User: The target is a DUF1905 domain-containing protein from the Bacteroidota/Chlorobiota group: MEFDHAFLAPVLLTRGGMTPHKLPLPDSVAEALSDAPTRRMIGTINGEPFRQALHTSKTDGFQFLALSKARMKALDLEQGALVEVELSADPEPDRIDLGDELEAALATDAEARAVWDGLTPGLQRGIAYTVTSAKRAETRASRAADTVRRLREGTHERLKRRW

The starting antibody Fv, numbered sequentially along each chain, is: VH: EVQLVESGGGLVQPKGSLKLSCAASGFTFSDYGMNWVRQAPGKGLEWVARILNEDNGYATYYADSVKDRFTISRDDSQSMLYLQMNNLKTEDTAMYYCVRPKNKSSRSNQKGYFKYWGQGTLVTVSA VL: DIQMTQSTSSLSASLGDRVTISCRASQDVDFFFNWYQQKPDGTVKVLIYYVFGLASGVPSRFSGSGSGTDYSLTISNLEQEDIATYFCQQILETSPTFGGGTKLEIK

Backbone model:
Amino acid sequence: MEFDHAFLAPVLLTRGGMTPHKLPLPDSVAEALSDAPTRRMIGTINGEPFRQALHTSKTDGFQFLALSKARMKALDLEQGALVEVELSADPEPDRIDLGDELEAALATDAEARAVWDGLTPGLQRGIAYTVTSAKRAETRASRAADTVRRLREGTHERLKRRW
Amino acid sequence: EVQLVESGGGLVQPKGSLKLSCAASGFTFSDYGMNWVRQAPGKGLEWVARILNEDNGYATYYADSVKDRFTISRDDSQSMLYLQMNNLKTEDTAMYYCVRPKNKSSRSNQKGYFKYWGQGTLVTVSA
Amino acid sequence: DIQMTQSTSSLSASLGDRVTISCRASQDVDFFFNWYQQKPDGTVKVLIYYVFGLASGVPSRFSGSGSGTDYSLTISNLEQEDIATYFCQQILETSPTFGGGTKLEIK
């Protein structure tokens, strides 16, 4: 209801089949978004929330949303399906989703929080994803606690893999 | 396997009537909108009619060329699609195909491409 | 109604050729555009769905392109089995329409 654009999009698997399935944007929607301050989008696909950047097909020039294998399965989609898309430019394109568990864990550990605040946005997104990608709340809570401990101790795997 | 088998074609005189049938199998028929497409001898393809499923009120749509003469209908319990053709004209002579779109029936999915085609049944309207 | 025009009704080419079949819509049809193949025996199948999508079991030598009102089907390495009539279709409107067809023959 609150999104700027609503349209039908086919689930495409283009030449070669090596790339993820794509949801192309109508040219009119892509044109309207060309002046947006960001390429990051927020919206729904068949009612399911999503948040991702637009991609451009190098071969054919159209703009699209990528569909992960997980989302294809969750929505019971296959190539050639037609889905309802609603979207807007993301109003907070730089905001990093910590999830409830990591946010709570950081709130209770000032030393880890200070380390966290000093990280680049890219590192913050990567570390947050290691927590938020878990399916179960118990696993997310466990990973959040471990993340906070490792940040405080300087032992997080992502911090070690710097060149 | 999706199968669509048309029947009921034949020779009929102008102003006559004929009823075509399409037996569907290999999918949940009641989930899908169904279409008829025809092809006159030596000519191209022409969409004729569509009927949506029960959830969409069995809404029907017709090409202008057949409106008020043809009636599309379905029997979900028997997985049958029908086309009642009345007041037939010589220009109705064609192979008639039963066609199912890729996507399940909904108003937003009326834009599904025609994935499954039957073999066709021939209607000849001749004096 | 949206008119679909295939200006070439018949086309001859040699095995191995690259062949392009054109279709023009009377208005922008967005991604709601498909290509169908009808073999000489009358069998019809979808080749390309929504401008670019390759239908299951269709060889990769077939590809679709275009936007707005102008669309094309390309066969990159013509084979004997490609003898057929090719129809474009719009499905943007409730009443879908087909092009007149392009009959492809091998020299």
């Amino acid at each position: 209801m609150e999104f700027d654009h609503a349209f039908l999009a086919p689930v495409l698997l283009t030449r070669g089949g090596m790339t993820p399935h794509k949801l192309p944007l109508p040219d009119s929607v892509a044109e309207a978004l060309s002046d947006a301050p960001t390429r990051r989008m927020i919206g729904t696909i068949n009612g399911e929330p999503f948040r991702q950047a637009l991609h451009t097909s190098k071969t054919d020039g159209f703009q699209f949303l990528a569909l992960s294998k997980a989302r294809m399965k969750a929505l019971d989609l296959e190539q050639g399906a037609l889905v309802e898309v609603e979207l807007s430019a993301d109003p907070e394109p730089d905001r990093i989703d910590l999830g409830d568990e990591l946010e709570a864990a950081l709130a209770t550990d000032a030393e880890a929080r200070a380390v966290w605040d000093g990280l680049t946005p890219g590192l913050q997104r990567g570390i947050a994803y290691t927590v938020t990608s878990a399916k179960r709340a118990e696993t997310r809570a466990s990973r959040a606690a471990d993340t906070v401990r490792r940040l405080r101790e300087g032992t997080h795997e992502r911090l070690k893999r710097r060149w | 396997e999706v199968q669509l088998v048309e029947s009921g074609g034949g020779l009929v005189q102008p102003k006559g009537s004929l009823k075509l049938s399409c037996a569907a199998s290999g999918f949940t028929f009641s989930d899908y909108g169904m279409n008829w497409v025809r092809q006159a001898p030596g000519k191209g393809l022409e969409w004729v009619a569509r009927i949506l499923n029960e959830d969409n009120g069995y809404a029907t749509y017709y090409a202008d060329s057949v409106k008020d003469r043809f009636t599309i209908s379905r029997d979900d319990s028997q997985s049958m699609l029908y086309l009642q053709m009345n007041n037939l004209k010589t220009e109705d002579t064609a192979m008639y195909y039963c066609v199912r779109p890729k996507n399940k029936s909904s108003r937003s999915n009326q834009k599904g491409y025609f994935k499954y085609w039957g073999q066709g049944t021939l209607v000849t309207v001749s004096a | 109604d949206i008119q679909m025009t295939q200006s070439t009704s018949s086309l001859s080419a040699s095995l191995g050729d690259r062949v392009t079949i054109s279709c023009r819509a009377s208005q922008d049809v967005d991604f709601f555009f498909n290509w169908y193949q009808q073999k000489p025996d009358g069998t019809v199948k979808v080749l390309i769905y929504y401008v670019f999508g390759l239908a299951s079991g269709v060889p990769s030598r077939f590809s679709g392109s275009g936007s707005g009102t102008d669309y094309s089907l390309t066969i990159s390495n013509l084979e004997q089995e490609d003898i057929a009539t090719y129809f474009c279709q719009q499905i943007l409107e409730t009443s879908p329409t087909f092009g007149g067809g392009t009959k492809l023959e091998i020299k």

Advisor: Nothing here is measured; every structure and binding outcome is a model's prediction.

User: Could light D30W/F31M/F52K strengthen binding?

Advisor: No, it likely reduces binding sharply. Originally, light D30 rests on target P26, F31 on the target's P24, L25, P26 and F62, and F52 on its D60 and F62. The mutant has no reliable pose. Removing both rings from this largely hydrophobic patch may be responsible, though no swap is isolated. The start remains the working design.

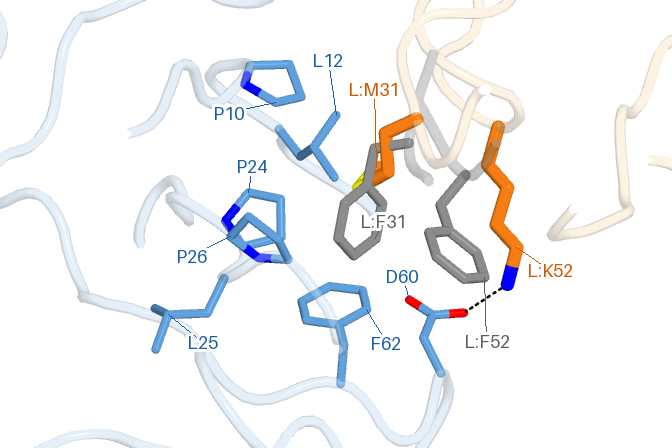
Light F31M and F52K near target P24, P26, D60 and F62, with old side chains gray, new ones orange and target residues blue. Here and below, any dashes link polar atoms that lie close in one sampled model; the text follows the consensus of the predictions, so the two can differ.

User: I'm tempted to drop heavy N103S/N109I with light D30G. Would I miss a better binder?

Advisor: Yes, keep it; it is predicted to bind better and becomes the working design. In CDR-H3, heavy N103 and N109 give up target A81 and L82, while light 30 leaves target P26. None of the replacements makes lasting contact. The gain may be indirect: heavy S108 now meets target L82, and light Y49 hydrogen-bonds to target Q79 and the L13 backbone.

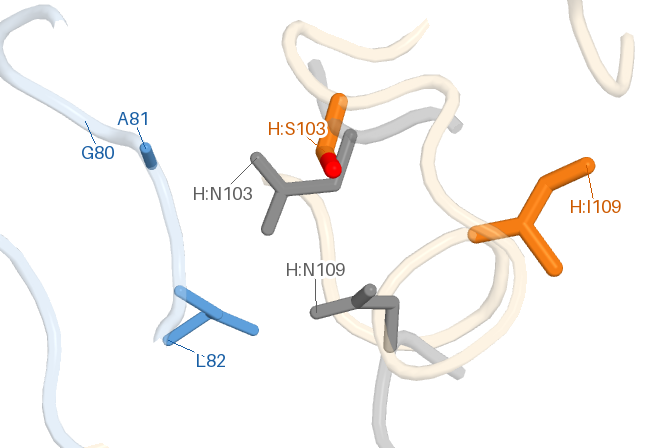
Heavy N103S and N109I beside target G80, A81 and L82.

User: Is heavy K111Y with light V51I/F52S an upgrade?

Advisor: No, it's a large predicted downgrade, with no dependable pose. Heavy K111 only grazes target L8 and L82, and light V51 has no stable contact. Light F52, in CDR-L2, covers target L12, D60 and F62, so shrinking it to serine is the likeliest cause.

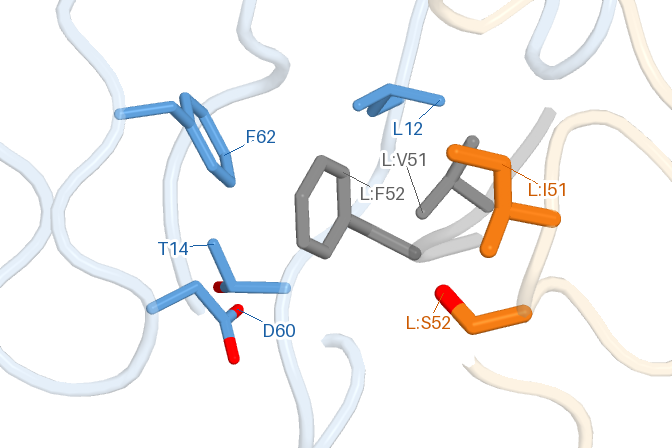
Light F52S and V51I near target L12, D60 and F62.

User: What is the expected outcome of heavy R107L with light F32M?

Advisor: Binding is likely much impaired, and the mutant cannot be placed with confidence. Leucine cannot keep heavy R107's salt bridge to target E84, and flexible methionine replaces the light F32 ring against target L82. Either could matter.

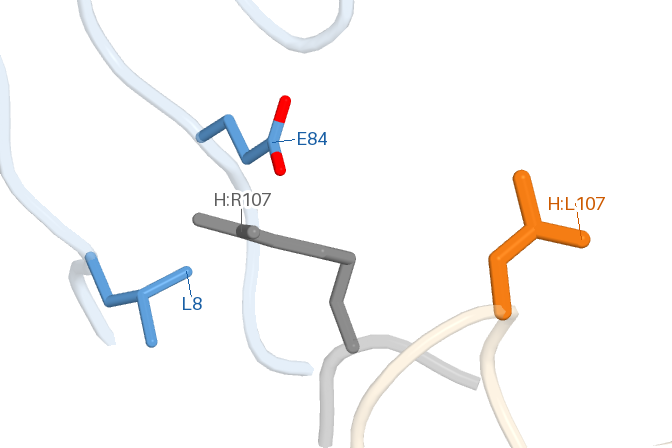
Heavy R107L near target L8 and E84, with the mutant laid onto the earlier design's pose.

User: Could heavy R107K with light Y49S/Y50T boost binding?

Advisor: No, it likely weakens binding greatly, leaving no trustworthy pose. Lysine keeps the charge facing target E84, but the light chain loses much of its surface. Its framework Y49 lies on target L12, Q79 and G80, and its Y50 on target P10, G80 and L82. Small polar residues probably cannot cover that ground.

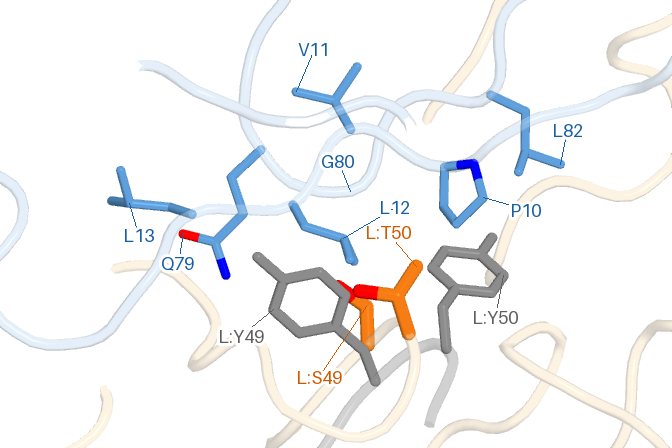
Light Y50T and Y49S near target P10, L12, Q79, G80 and L82.

User: Would skipping heavy K102I with light F31M/S56A mean missing a better binder?

Advisor: No, drop it; predicted binding falls steeply and the pose becomes uncertain. Light S56 merely brushes target Q79. The likelier costs are heavy K102's salt bridge to target E78 and the fit of light F31, in CDR-L1, against target P10, P24, L25 and P26.

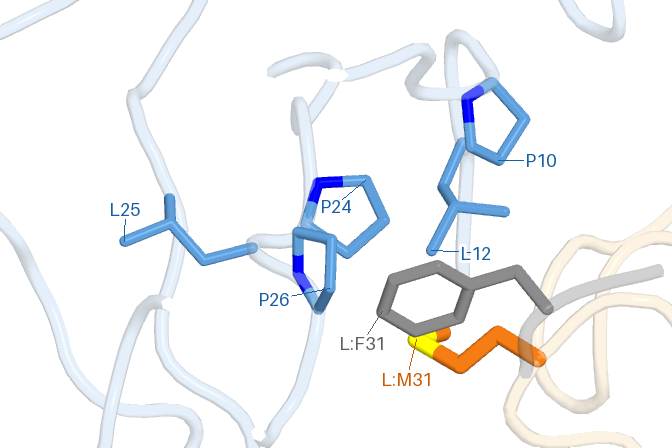
Light F31M beside target P10, P24, L25 and P26.

User: Does light Y49F/G53E improve on the working design?

Advisor: Yes, it's a predicted upgrade, and both swaps carry forward. Without its hydroxyl, light 49 still lies against target Q79 but stops hydrogen-bonding to it and to the L13 backbone. Light E53 takes over those bonds, adds one to the target's T14 backbone, and rests on L12 and L13, which glycine hardly reached. The swaps look complementary, although neither is tested alone.

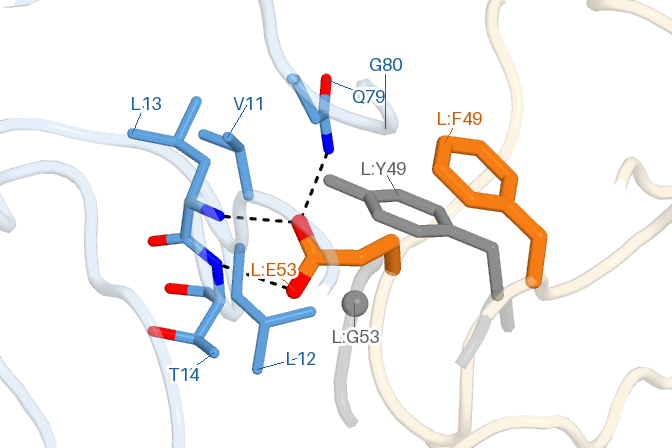
Light Y49F and G53E near target L12, L13, T14 and Q79.

User: Report the expected outcome of heavy S103N with light F32V.

Advisor: Binding is likely improved, making this the working design. The restored heavy N103 skims target G80 and A81, which serine did not hold. Light V32 keeps the contact with target L82, so a ring seems unnecessary there. Nearby, light D28 gains hydrogen bonds to target S28 and the D27 backbone, perhaps because the smaller residue lets CDR-L1 settle differently.

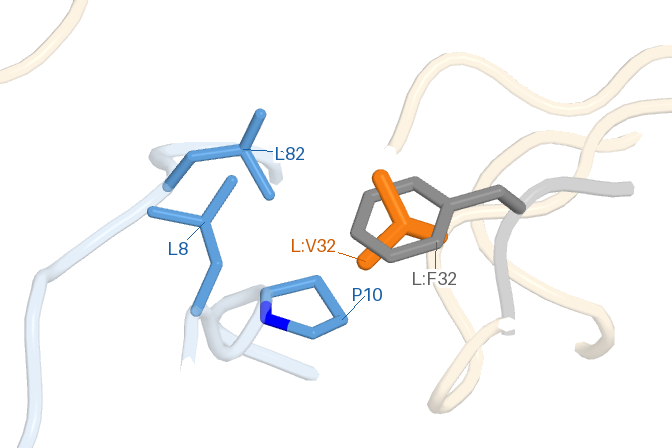
Light F32V beside target L8, P10 and L82.

User: Could heavy I109V with light F31I/F49Y tighten binding?

Advisor: No, it likely loosens binding severely, and no convincing pose emerges. Heavy I109, by now against target L82, is shortened. Light 31 loses the ring spanning target P10, P24, L25 and F62. The returning hydroxyl at light 49 might also crowd light E53 near target Q79, but these effects cannot be separated.

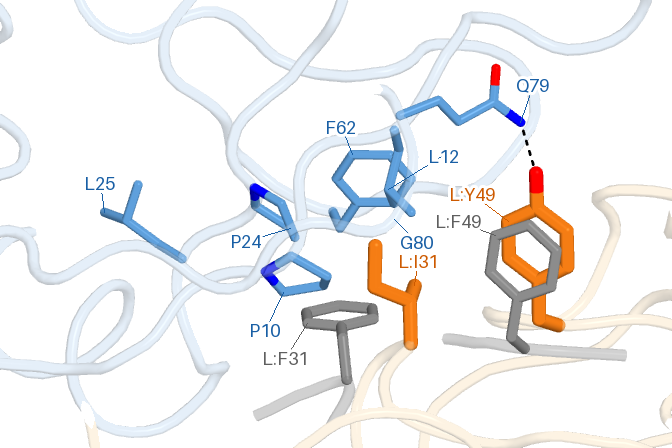
Light F31I and F49Y near target P10, P24, F62, Q79 and G80.

User: I'm inclined to leave out light F31V/Y50L. Would I lose a better binder?

Advisor: No, leave it out; modelled binding declines heavily, without a settled pose. Both rings meet target P10, with light F31 extending to target F62 and light Y50 to target L82. The replacements are still hydrophobic, which suggests that size and flat shape matter too.

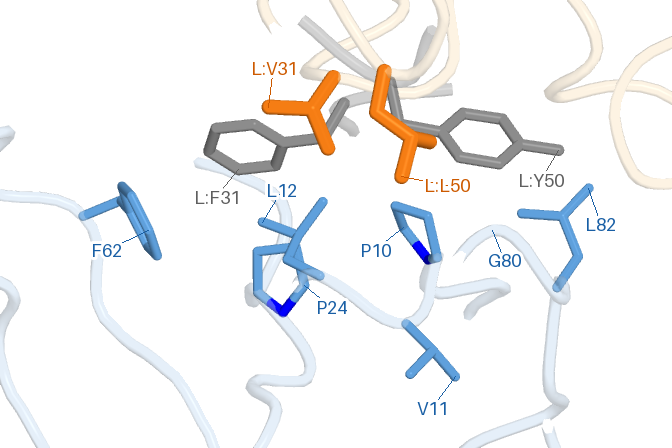
Light Y50L and F31V around target P10, P24, F62 and L82.

User: Is heavy N103L with light F31Y/L92I an upgrade?

Advisor: No, it's a predicted downgrade, although a pose survives. Heavy L103 sits more fully on target G80 and A81, and light 92 still only grazes target L8. Light Y31 keeps phenylalanine's contacts and adds a hydrogen bond to target D27. The light G64 backbone loses its bond to target R15, but otherwise the contacts do little to explain the decline.

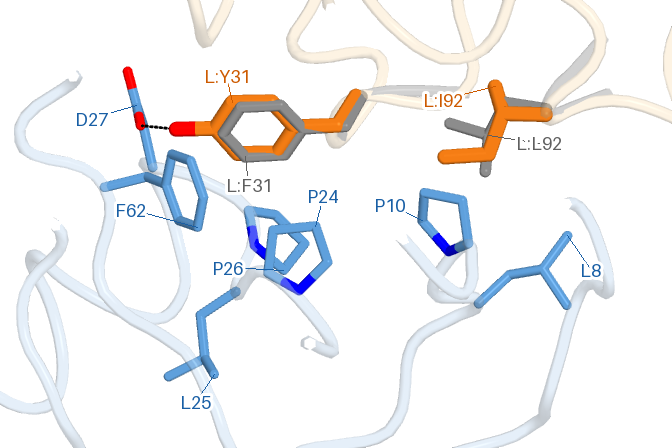
Light F31Y and L92I near target L8, P10, P24, D27 and F62.

User: What outcome is expected for light F52Y/E53R?

Advisor: Binding is likely far poorer. Light Y52 keeps target D60 and F62 but leaves L12. Light R53 loses glutamate's hydrogen bonds to target Q79 and the L13 backbone, and only skims the surface. It also brings positive charge near target R15, whose bond to light G64 disappears. The charge reversal is a plausible cause, though not an isolated one.

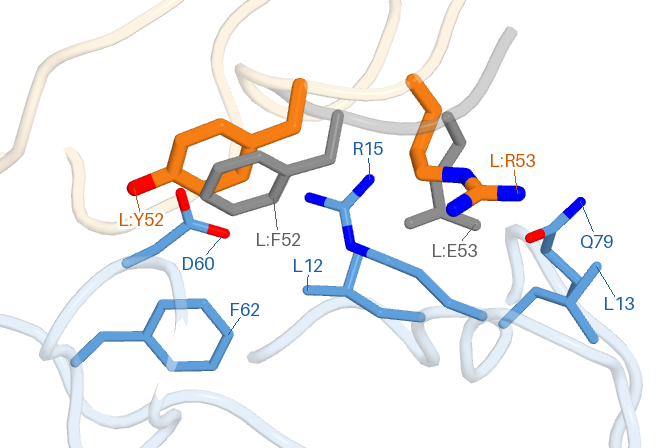
Light E53R and F52Y near target L12, L13, R15, F62 and Q79.

User: Could heavy S108R with light F52S increase binding?

Advisor: No, it likely cuts binding substantially. Heavy S108 hardly reaches target E84, whereas arginine forms a salt bridge with it and a hydrogen bond to the target's N46 backbone. However, light S52 lets go of target L12, D60 and F62, and the light G64 bond to target R15 is lost. The new polar contacts apparently cannot make up for that.

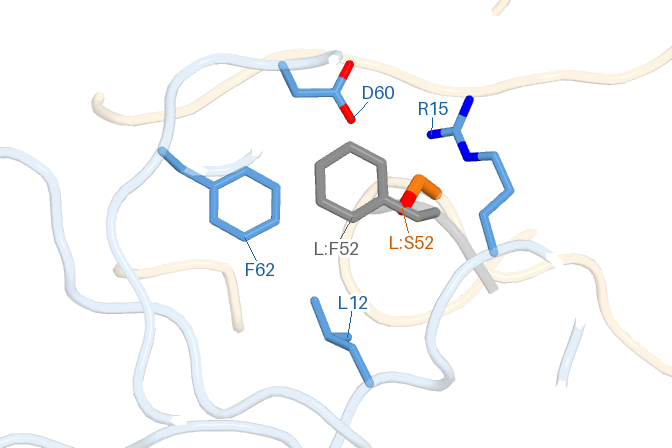
Light F52S near target L12, R15, D60 and F62.

User: If I drop light F52L/L92Y, do I miss a better binder?

Advisor: No, it is predicted to bind about the same, so the working design stays. Light L52 holds target D60 and F62 while losing L12, and light Y92, in CDR-L3, turns a glancing touch on target L8 into real packing. Leucine may suffice at 52, or the tyrosine may offset a loss.

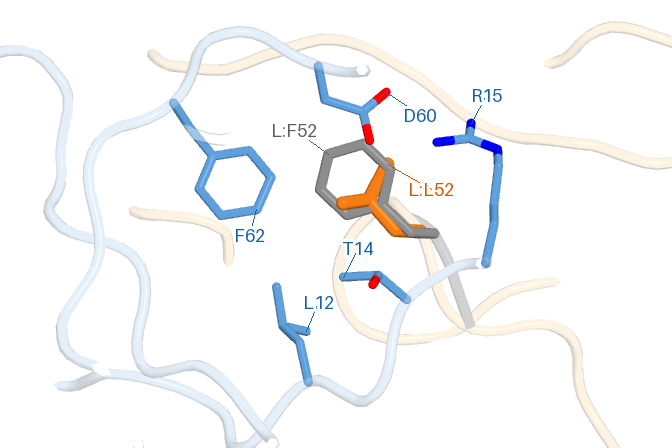
Light F52L beside target L12, D60 and F62.

User: Is heavy G57S with light F31W a step up?

Advisor: No, it's a large step down in predicted binding. Heavy 57, in CDR-H2, makes no lasting contact either way. Light W31 keeps target P10, P24 and F62 and trades packing on L25 for a backbone hydrogen bond. Heavy N103 gains bonds to target E78 and Q79, but the heavy K102 salt bridge, heavy I109's contact with target L82 and light D28's bond to target D27 all go. The bulkier ring may shift the whole antibody.

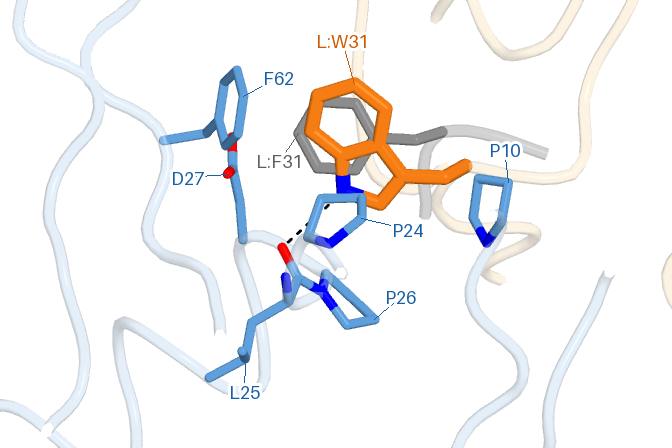
Light F31W near target P10, P24, L25 and F62.

User: Which design is best overall, and what does this target want?

Advisor: The best carries heavy N109I and light D30G/F32V/Y49F/G53E, with heavy 103 back at asparagine. It has a confidently modelled interface and is predicted to bind far better than the start: VH: EVQLVESGGGLVQPKGSLKLSCAASGFTFSDYGMNWVRQAPGKGLEWVARILNEDNGYATYYADSVKDRFTISRDDSQSMLYLQMNNLKTEDTAMYYCVRPKNKSSRSIQKGYFKYWGQGTLVTVSA VL: DIQMTQSTSSLSASLGDRVTISCRASQDVGFVFNWYQQKPDGTVKVLIFYVFELASGVPSRFSGSGSGTDYSLTISNLEQEDIATYFCQQILETSPTFGGGTKLEIK

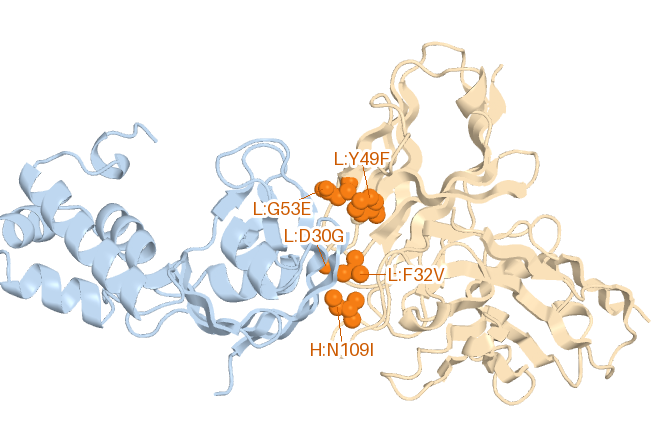
The final complex, with the target pale blue, the binder pale orange and side chains that differ from the start as orange spheres.

The predictions favor a hydrophobic interface carried mainly by the light chain. Light 31 appears to want phenylalanine against target P10, P24, L25 and F62: every mutant replacing it fares worse, though always alongside other swaps. Light Y50 covers target P10, G80 and L82, while light 52 suits phenylalanine, or possibly leucine, against target F62. Branched side chains, light V32 and heavy I109, serve at target L82.

Around that core, they favor light F49 paired with E53, which bonds to target Q79 and the L13 backbone. Light D28 bonds to target D27 and S28, and heavy K102 pairs with target E78. The light framework helps too, with G64 at target R15, and S67 and G68 at target D27.

They argue against small polar residues at light 49, 50 and 52, arginine at light 53, and trading hydrophobic packing for extra polar contacts.